Mutating a minibinder against a DUF4412 domain-containing protein

The target is a DUF4412 domain-containing protein from Bacteroidota.

Target sequence: MKNVFIFILMLLSASTMSYSQQASLTIINKSEREMTTKVMQGTEKKSTLHKTVTIAPKGKELIYFSETGRYFTKTMAVLLSKDTLTLNDTLYSKGTPFEVIADSKRGYSNITMKFIVKESKKPILDGSFPITRKEYDEN

Starting binder: DEKKYPYIFFPKVKIKFNDGNGNIITLSLGGGDDDFDFDDDDDFDDLDVDELEKRYKRYRKKQKKFLKKLEDLEEDQ

Folding the sequences together gives this model.
Amino acid sequence: MKNVFIFILMLLSASTMSYSQQASLTIINKSEREMTTKVMQGTEKKSTLHKTVTIAPKGKELIYFSETGRYFTKTMAVLLSKDTLTLNDTLYSKGTPFEVIADSKRGYSNITMKFIVKESKKPILDGSFPITRKEYDEN
Amino acid sequence: DEKKYPYIFFPKVKIKFNDGNGNIITLSLGGGDDDFDFDDDDDFDDLDVDELEKRYKRYRKKQKKFLKKLEDLEEDQ
């Protein structure tokens, strides 16, 4: 047990060190909602899906990038109803575009984002934008 | 007209570059010593939307400076 555990821990540590040499995005879900986030590569007018992640309530997820470029997120945030006769409360949003560097000569971006849900009379203009289900589902 | 909005708070960004001489240059945007505290506490839950907008405008100014530095480093390579 002792030697196998130490060996496994060393392998995990080596993998973690490899992660520090890659471009990454950590999404921290500070809400009570389950969030399914699409990380899109490109612009809002022309984009492709890079990765979809599901982030548990109060959880976090790590996304890696191999290609330098412009990215943005689209997030579906669901609060599950306890009553089976009541629909889930679902919100859709997109984030402000961001740049990722993933290039051994130029460098690697390491980005951390916090996602929350806030009651408000107005959205924050450039921080987060409500979108429709159709906009979320596209691509 | 109060609605729930999923918010993405202002990214904490760190970029590590090789400067061509073997040195590592770190550019940072956000983090523990500016107007946006990314440490794990509940201060975002206490802020109203007007204060969040004010902090966002300051973040955008820093982001523009950060992007300019990034462009300058790309031209030097």
């Amino acid at each position: 047990m002792k030697n196998v555990f130490i060996f496994i821990l060393m392998l995990l540590s080596a993998s973690t060190m490899s992660y520090s040499q890659q471009a990454s995005l950590t999404i921290i879900n500070k809400s009570e909602r389950e969030m399914t986030t699409k990380v899109m590569q490109g612009t809002e007018k022309k984009s492709t899906l890079h990765k979809t992640v599901t982030i548990a309530p109060k959880g976090k997820e790590l996304i890696y990038f191999s290609e330098t470029g412009r990215y943005f997120t689209k997030t579906m945030a669901v609060l599950l109803s306890k009553d089976t006769l009541t629909l889930n409360d679902t919100l859709y949003s997109k984030g402000t575009p961001f740049e990722v560097i993933a290039d051994s000569k130029r460098g690697y971006s390491n980005i951390t984002m916090k996602f929350i849900v806030k009651e408000s009379k107005k959205p924050i203009l450039d921080g987060s934008f409500p979108i429709t289900r159709k906009e979320y589902d596209e691509n | 007209d109060e609605k729930k909005y999923p918010y993405i708070f202002f990214p904490k960004v760190k970029i590590k570059f090789n400067d061509g001489n073997g040195n590592i240059i770190t550019l940072s945007l956000g983090g523990g010593d500016d107007d946006f505290d990314f440490d794990d506490d509940d201060d975002f839950d206490d802020l109203d939307v007007d204060e969040l907008e004010k902090r966002y405008k300051r973040y955008r100014k820093k982001q523009k400076k950060f992007l300019k530095k990034l462009e300058d480093l790309e031209e030097d390579q």

All structures and outcomes here are computed predictions about the interface, not lab measurements.

The first variant is P6->L, in the binder's first strand, where proline rests against target L91 and S93. Judged against the starting design, it confers improved predicted binding and becomes the reference. Leucine keeps the backbone hydrogen bond to target S128 and touches M35, T75, S93 and F115. The longer side chain probably fills a hydrophobic patch that proline cannot reach.

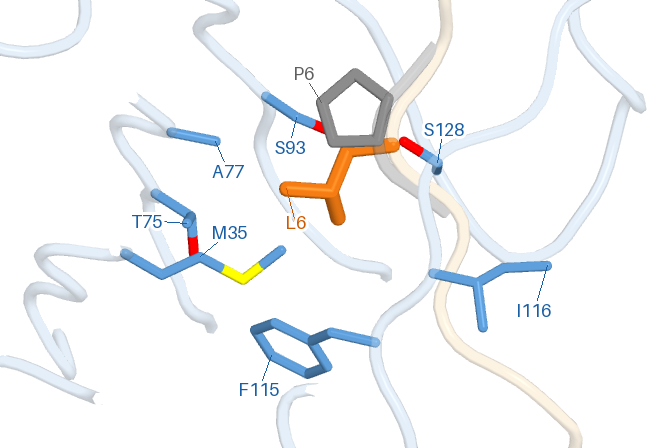
P6->L near target M35, T75, S93 and F115, with the old side chain gray, the new one orange and target residues blue. Throughout, dashed lines are the polar contacts of just the one model drawn; only those that persist from model to model count as bonds in the text.

Next is I8->L, in the same strand, where isoleucine contacts target M113 and F115. In the prediction, it appears to be neutral, and I8 stays. Leucine keeps both contacts and adds a backbone hydrogen bond to target G127, so either aliphatic shape seems to fit.

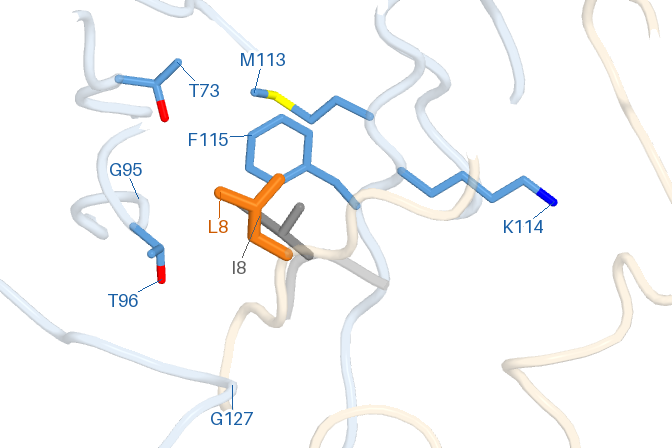
I8->L near target M113, F115 and G127.

K4->R/P11->I/K12->H/L47->K touches both strands and the loops. Binder K4 forms a salt bridge with target D89 and lies against L91 and E119, P11 touches M113, K12 pairs with the T112 backbone, and L47's backbone bonds to K118. With these mutations in place, predicted binding is weaker than for the reference, so they are dropped. The pose shifts, R4 pairs with target E119 instead of D89, and binder residues 3 and 12 lose their backbone pairing. Disturbed strand alignment is a plausible cause, but no one mutation can be blamed.

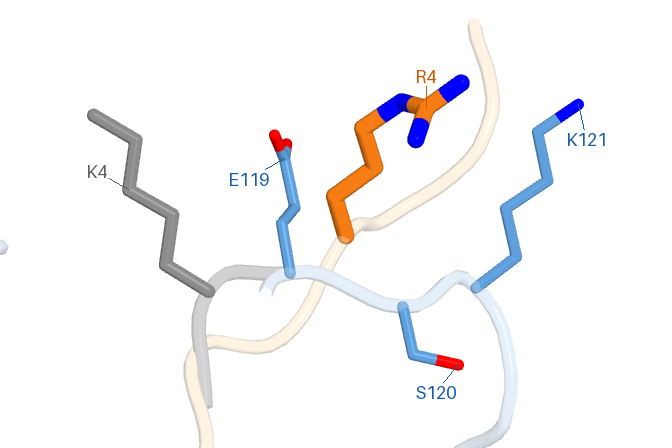
K4->R near target E119, S120 and K121, with the old binder laid onto the new pose.

In E2->D/L6->P/D19->N/E74->D, binder E2 sits by target E119 to K121, L6 occupies its hydrophobic patch, D19 has no lasting contact, and helix residue E74 pairs with target R106. This binder is predicted to underperform the reference by a wide margin and is discarded. D74 keeps the salt bridge, while P6 gives up target M35, T75 and F115. That undoes the first gain, though the other mutations may contribute.

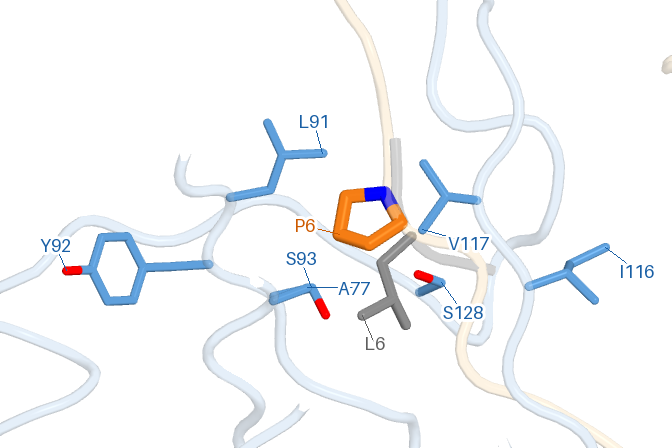
L6->P near target L91, S93 and S128.

Then comes F9->M/N18->L. Binder F9, in the loop after the first strand, pairs with the target K114 backbone and touches I116, while N18 in the second strand pairs with the R106 backbone. Introduce both and you get a predicted improvement, making this the reference. M9 keeps its contacts and also lies along K114, whereas L18 has no persistent partner. Flexible methionine may fit the lysine's aliphatic stem better, but the two effects are not separated.

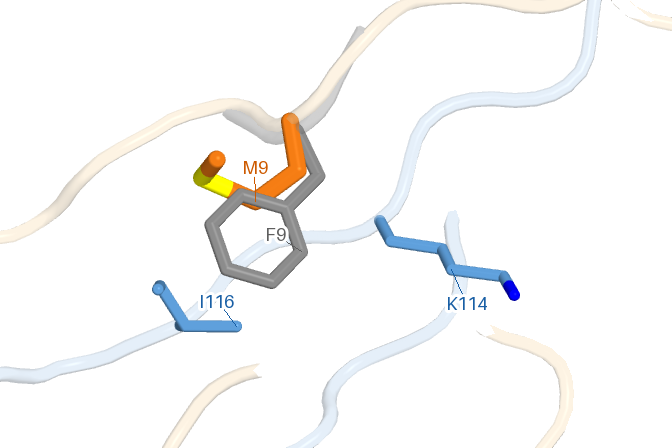
F9->M near target K114 and I116.

L6->H/F44->R replaces the leucine against target M35, T75 and F115, and a loop phenylalanine that only grazes I116 and K118. Judged against the reference, the pair confers greatly diminished predicted binding and is rejected. The model cannot place the binder reliably, so there are no new contacts to trust. A polar ring in the hydrophobic patch and a positive charge near target K118 are both plausible problems.

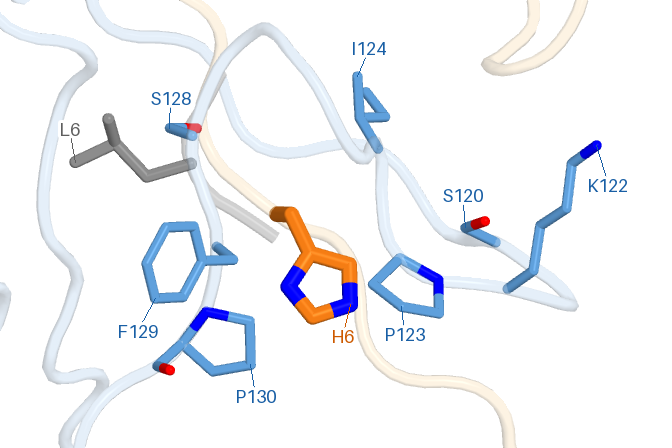
L6->H with target S120, K122, P123 and S128.

L6->P/M9->F/L18->Q/E53->D changes the same leucine, the methionine along target K114 and I116, the unengaged L18, and a helix glutamate that pairs with target K122. In the model, the set appears to compromise binding severely, and the reference stays. P6 again loses target M35, T75 and F115, F9 keeps only its backbone pairing, Q18 brushes S104 and K105, and D53 loses the salt bridge. These losses probably add up.

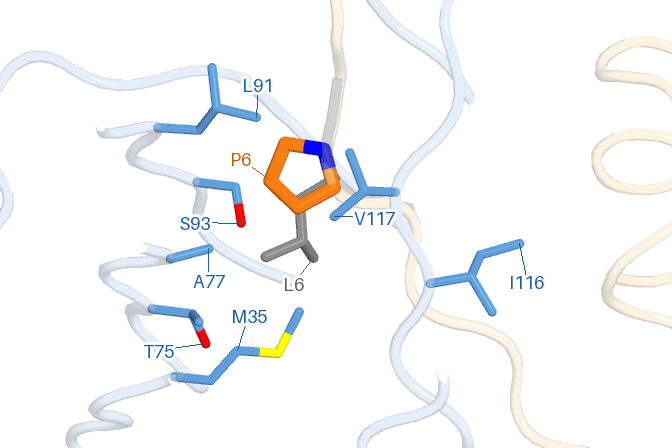
L6->P near target M35, T75, L91 and S93.

L52->I alters a binder helix residue that leans on target K118 and L125. With it in place, predicted binding is weaker than for the reference, which keeps L52. Isoleucine only skims target I116 and K118, and binder Y56 also loses L125. The helix seems to sit less snugly in this particular background.

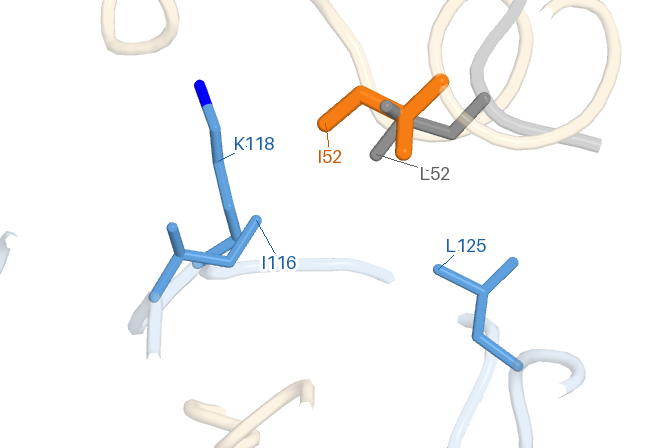
L52->I near target I116, K118 and L125.

M9->Y/L18->N replaces the methionine along target K114 and I116 and returns the unengaged position 18 to asparagine. This binder is predicted to fall far short of the reference and is set aside. Y9 keeps target K114 but loses I116, and N18 just brushes S104 and K105. A rigid ring may suit position 9 less well than methionine, though these small contact changes hardly explain so large a drop.

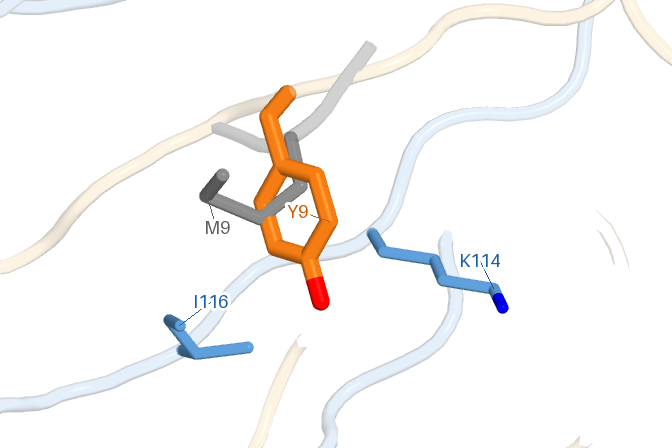
M9->Y near target K114 and I116.

K16->T/F17->L sits in the binder's second strand, where K16 pairs with the target Y108 backbone and F17 rests on R106. Make these changes and predicted binding improves, giving a new reference. T16 keeps the pairing and adds contact with Y108, L17 touches the target only lightly, and binder L18 gains backbone pairing with R106. Threonine favors strands and may help extend the shared sheet, though its role is not isolated.

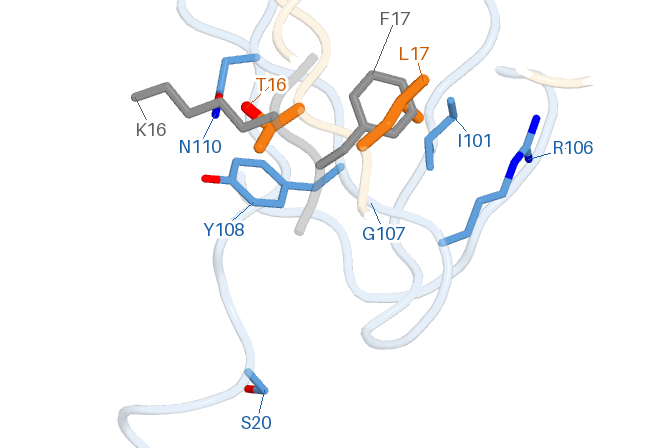
K16->T/F17->L near target I101, R106, G107 and Y108.

D33->G changes a binder loop residue with no regular target contact. Judged against the reference, it confers no change in predicted binding and is not kept. Glycine makes no lasting contact either, as you might expect away from the interface.

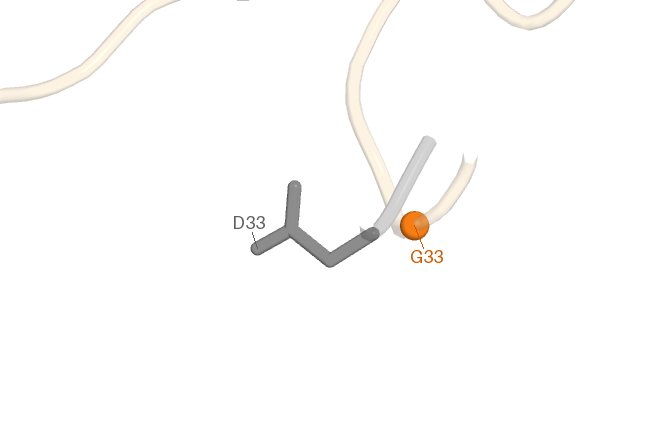
D33->G, with no target residue close enough to draw.

Y56->R/R60->H is in the binder helix. Y56 lies against target L125 and D126 and bonds to the D126 backbone, while R60 forms a salt bridge with D126. In the prediction, the pair appears to compromise binding, so it is dropped. R56 keeps the hydrogen bond but loses L125, and H60 gives up the salt bridge. Losing either the hydrophobic contact or the charge pair could be responsible.

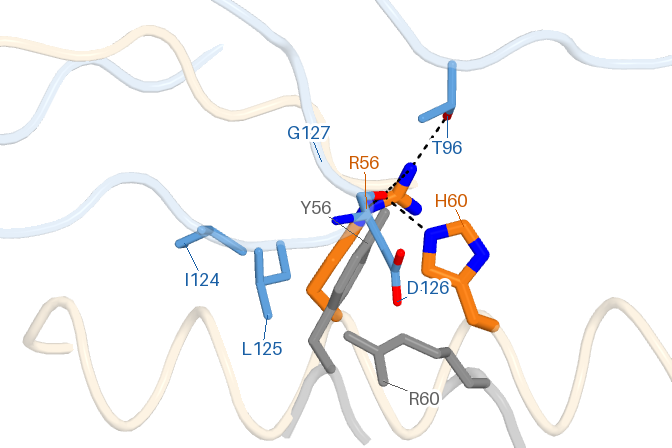
Y56->R/R60->H near target L125, D126 and G127.

V13->A/E74->D shortens a second-strand valine touching target I111 and the glutamate paired with R106. With both in place, predicted binding is weaker, and the reference stands. D74 retains the salt bridge, but A13 scarcely reaches I111. Lost hydrophobic contact and strand preference make alanine the likelier cause, although it is not tested alone.

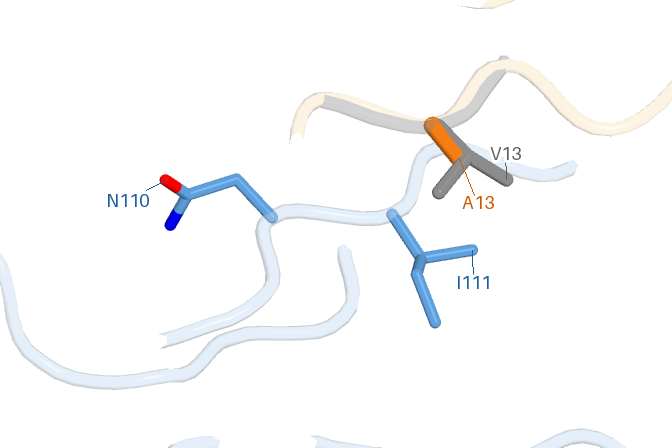
V13->A near target N110 and I111.

I15->V trims a residue in the same strand that contacts target I101. The resulting binder is predicted to match the reference, and I15 stays. Valine only grazes target I101, Y108 and S109, suggesting that a branched strand residue is enough here without the extra reach.

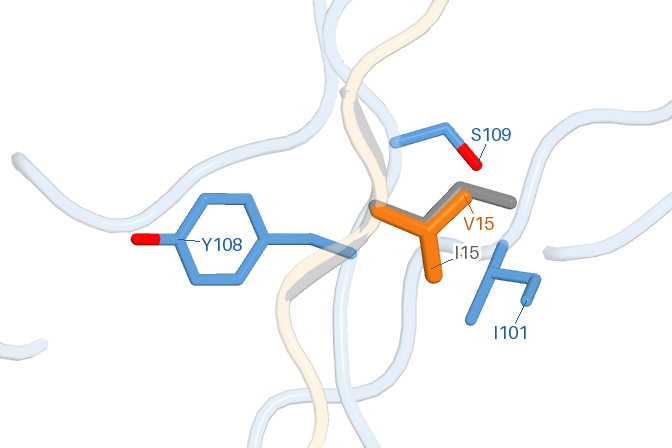
I15->V near target I101, Y108 and S109.

L52->I/E53->D changes neighboring helix residues. Binder L52 touches target K118 and L125, and E53 touches L125 and pairs with K122. Introduce both and you get no real shift in predicted binding, so the reference is unchanged. Both new residues touch L125, and D53 keeps the salt bridge. Each loses that contact or bridge in an earlier variant, so their effects seem to depend on the surrounding sequence.

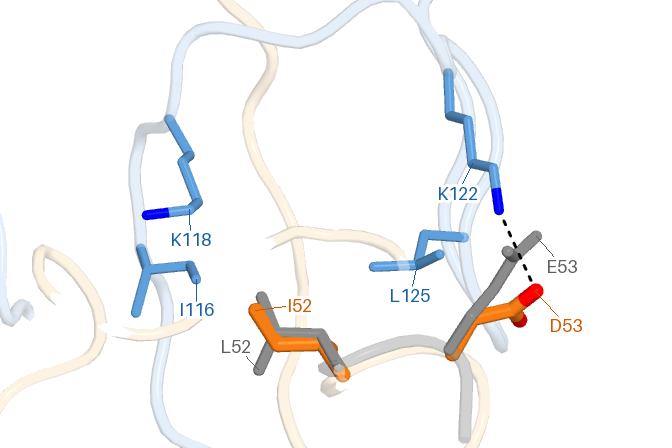
L52->I/E53->D near target K118, K122 and L125.

In I8->V/F10->P/D45->E/L52->I, binder I8 contacts target M113, F115 and S128, and loop residue F10 has no lasting partner. D45 pairs with target K58 and bonds through its backbone to K118, and L52 touches K118 and L125. Judged against the reference, the set confers improved predicted binding and is carried forward. V8 keeps the same partners, P10 stays unengaged, E45 retains only the K118 bond, and I52 holds L125. The contacts do not explain the gain. Proline might stiffen the loop between the strands, but that is a guess.

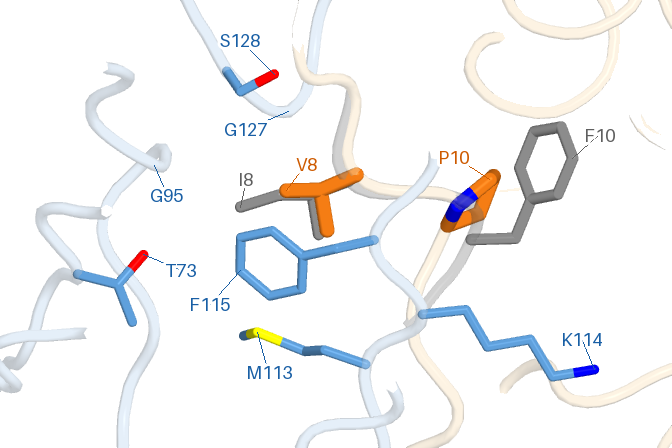
I8->V/F10->P near target M113, K114, F115 and S128.

Y5->D replaces a first-strand tyrosine that pairs with the target K118 backbone and nestles against K122, P123 and P130. In the model, it appears to compromise binding severely and is rejected. The pose shifts, with D5 pairing with target S120, formerly the partner of binder K3. The ring's contact with the prolines probably helps hold the strand in register.

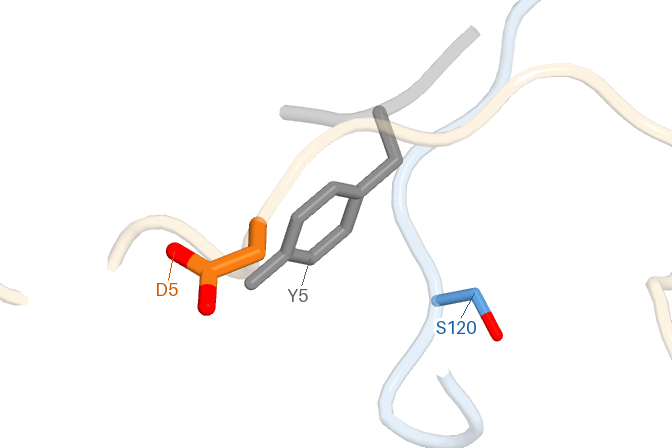
Y5->D near target S120, with the old binder laid onto the new pose.

Y5->R/L17->F changes that same tyrosine and the leucine that lightly touches target R106 and G107. With both in place, predicted binding is weaker than for the reference, and neither is kept. F17 gains contact with target I101 and R106 through S109, but R5 slips to S120 just as aspartate does. The same slip with opposite charges points to the missing aromatic ring.

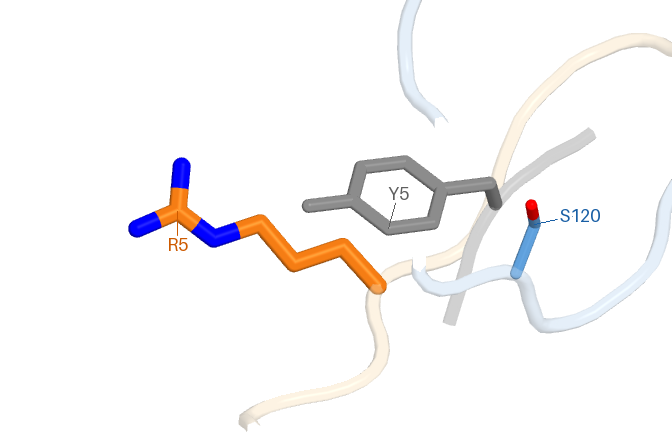
Y5->R near target S120, with the old binder laid onto the new pose.

The best design overall carries P6->L/I8->V/F9->M/F10->P/K16->T/F17->L/N18->L/D45->E/L52->I. It has a confidently modelled interface and is predicted to bind far better than the start.

Final binder: DEKKYLYVMPPKVKITLLDGNGNIITLSLGGGDDDFDFDDDDDFEDLDVDEIEKRYKRYRKKQKKFLKKLEDLEEDQ

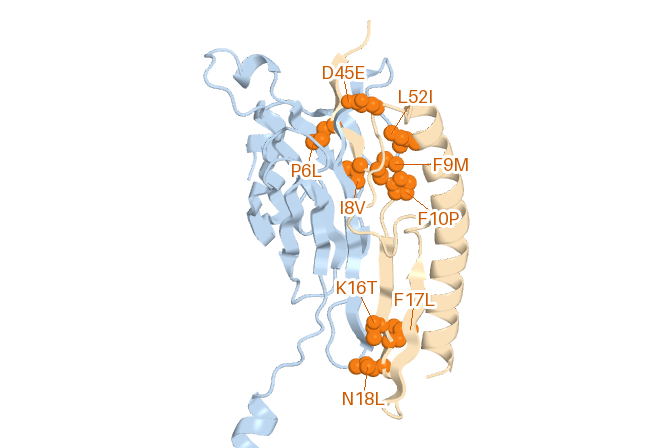
The final complex, with the target pale blue, the binder pale orange and side chains that differ from the start as orange spheres.

The predictions favor a binder whose two strands pair, in register, with the target backbone from R106 to S120. In the first strand, they favor tyrosine at binder position 5 against target P123 and P130, and leucine at 6 against T75, S93 and F115. Position 8 accepts several aliphatic side chains against M113 and F115, and methionine at 9 accompanies the better results along K114 and I116. In the second strand, branched residues at binder 13, 15 and 16 suit target I111, I101 and Y108.

Around the strands, the favored design keeps helix contact with target L125 and pairs binder K4 with target D89, an acid at 53 with K122, R60 with D126, and E74 with R106. The predictions argue most clearly against a charged residue at position 5 or proline at 6. With less certainty, since these come with other mutations, they also disfavor histidine at 6, a ring at 9, alanine at 13, and replacing Y56 and R60 together.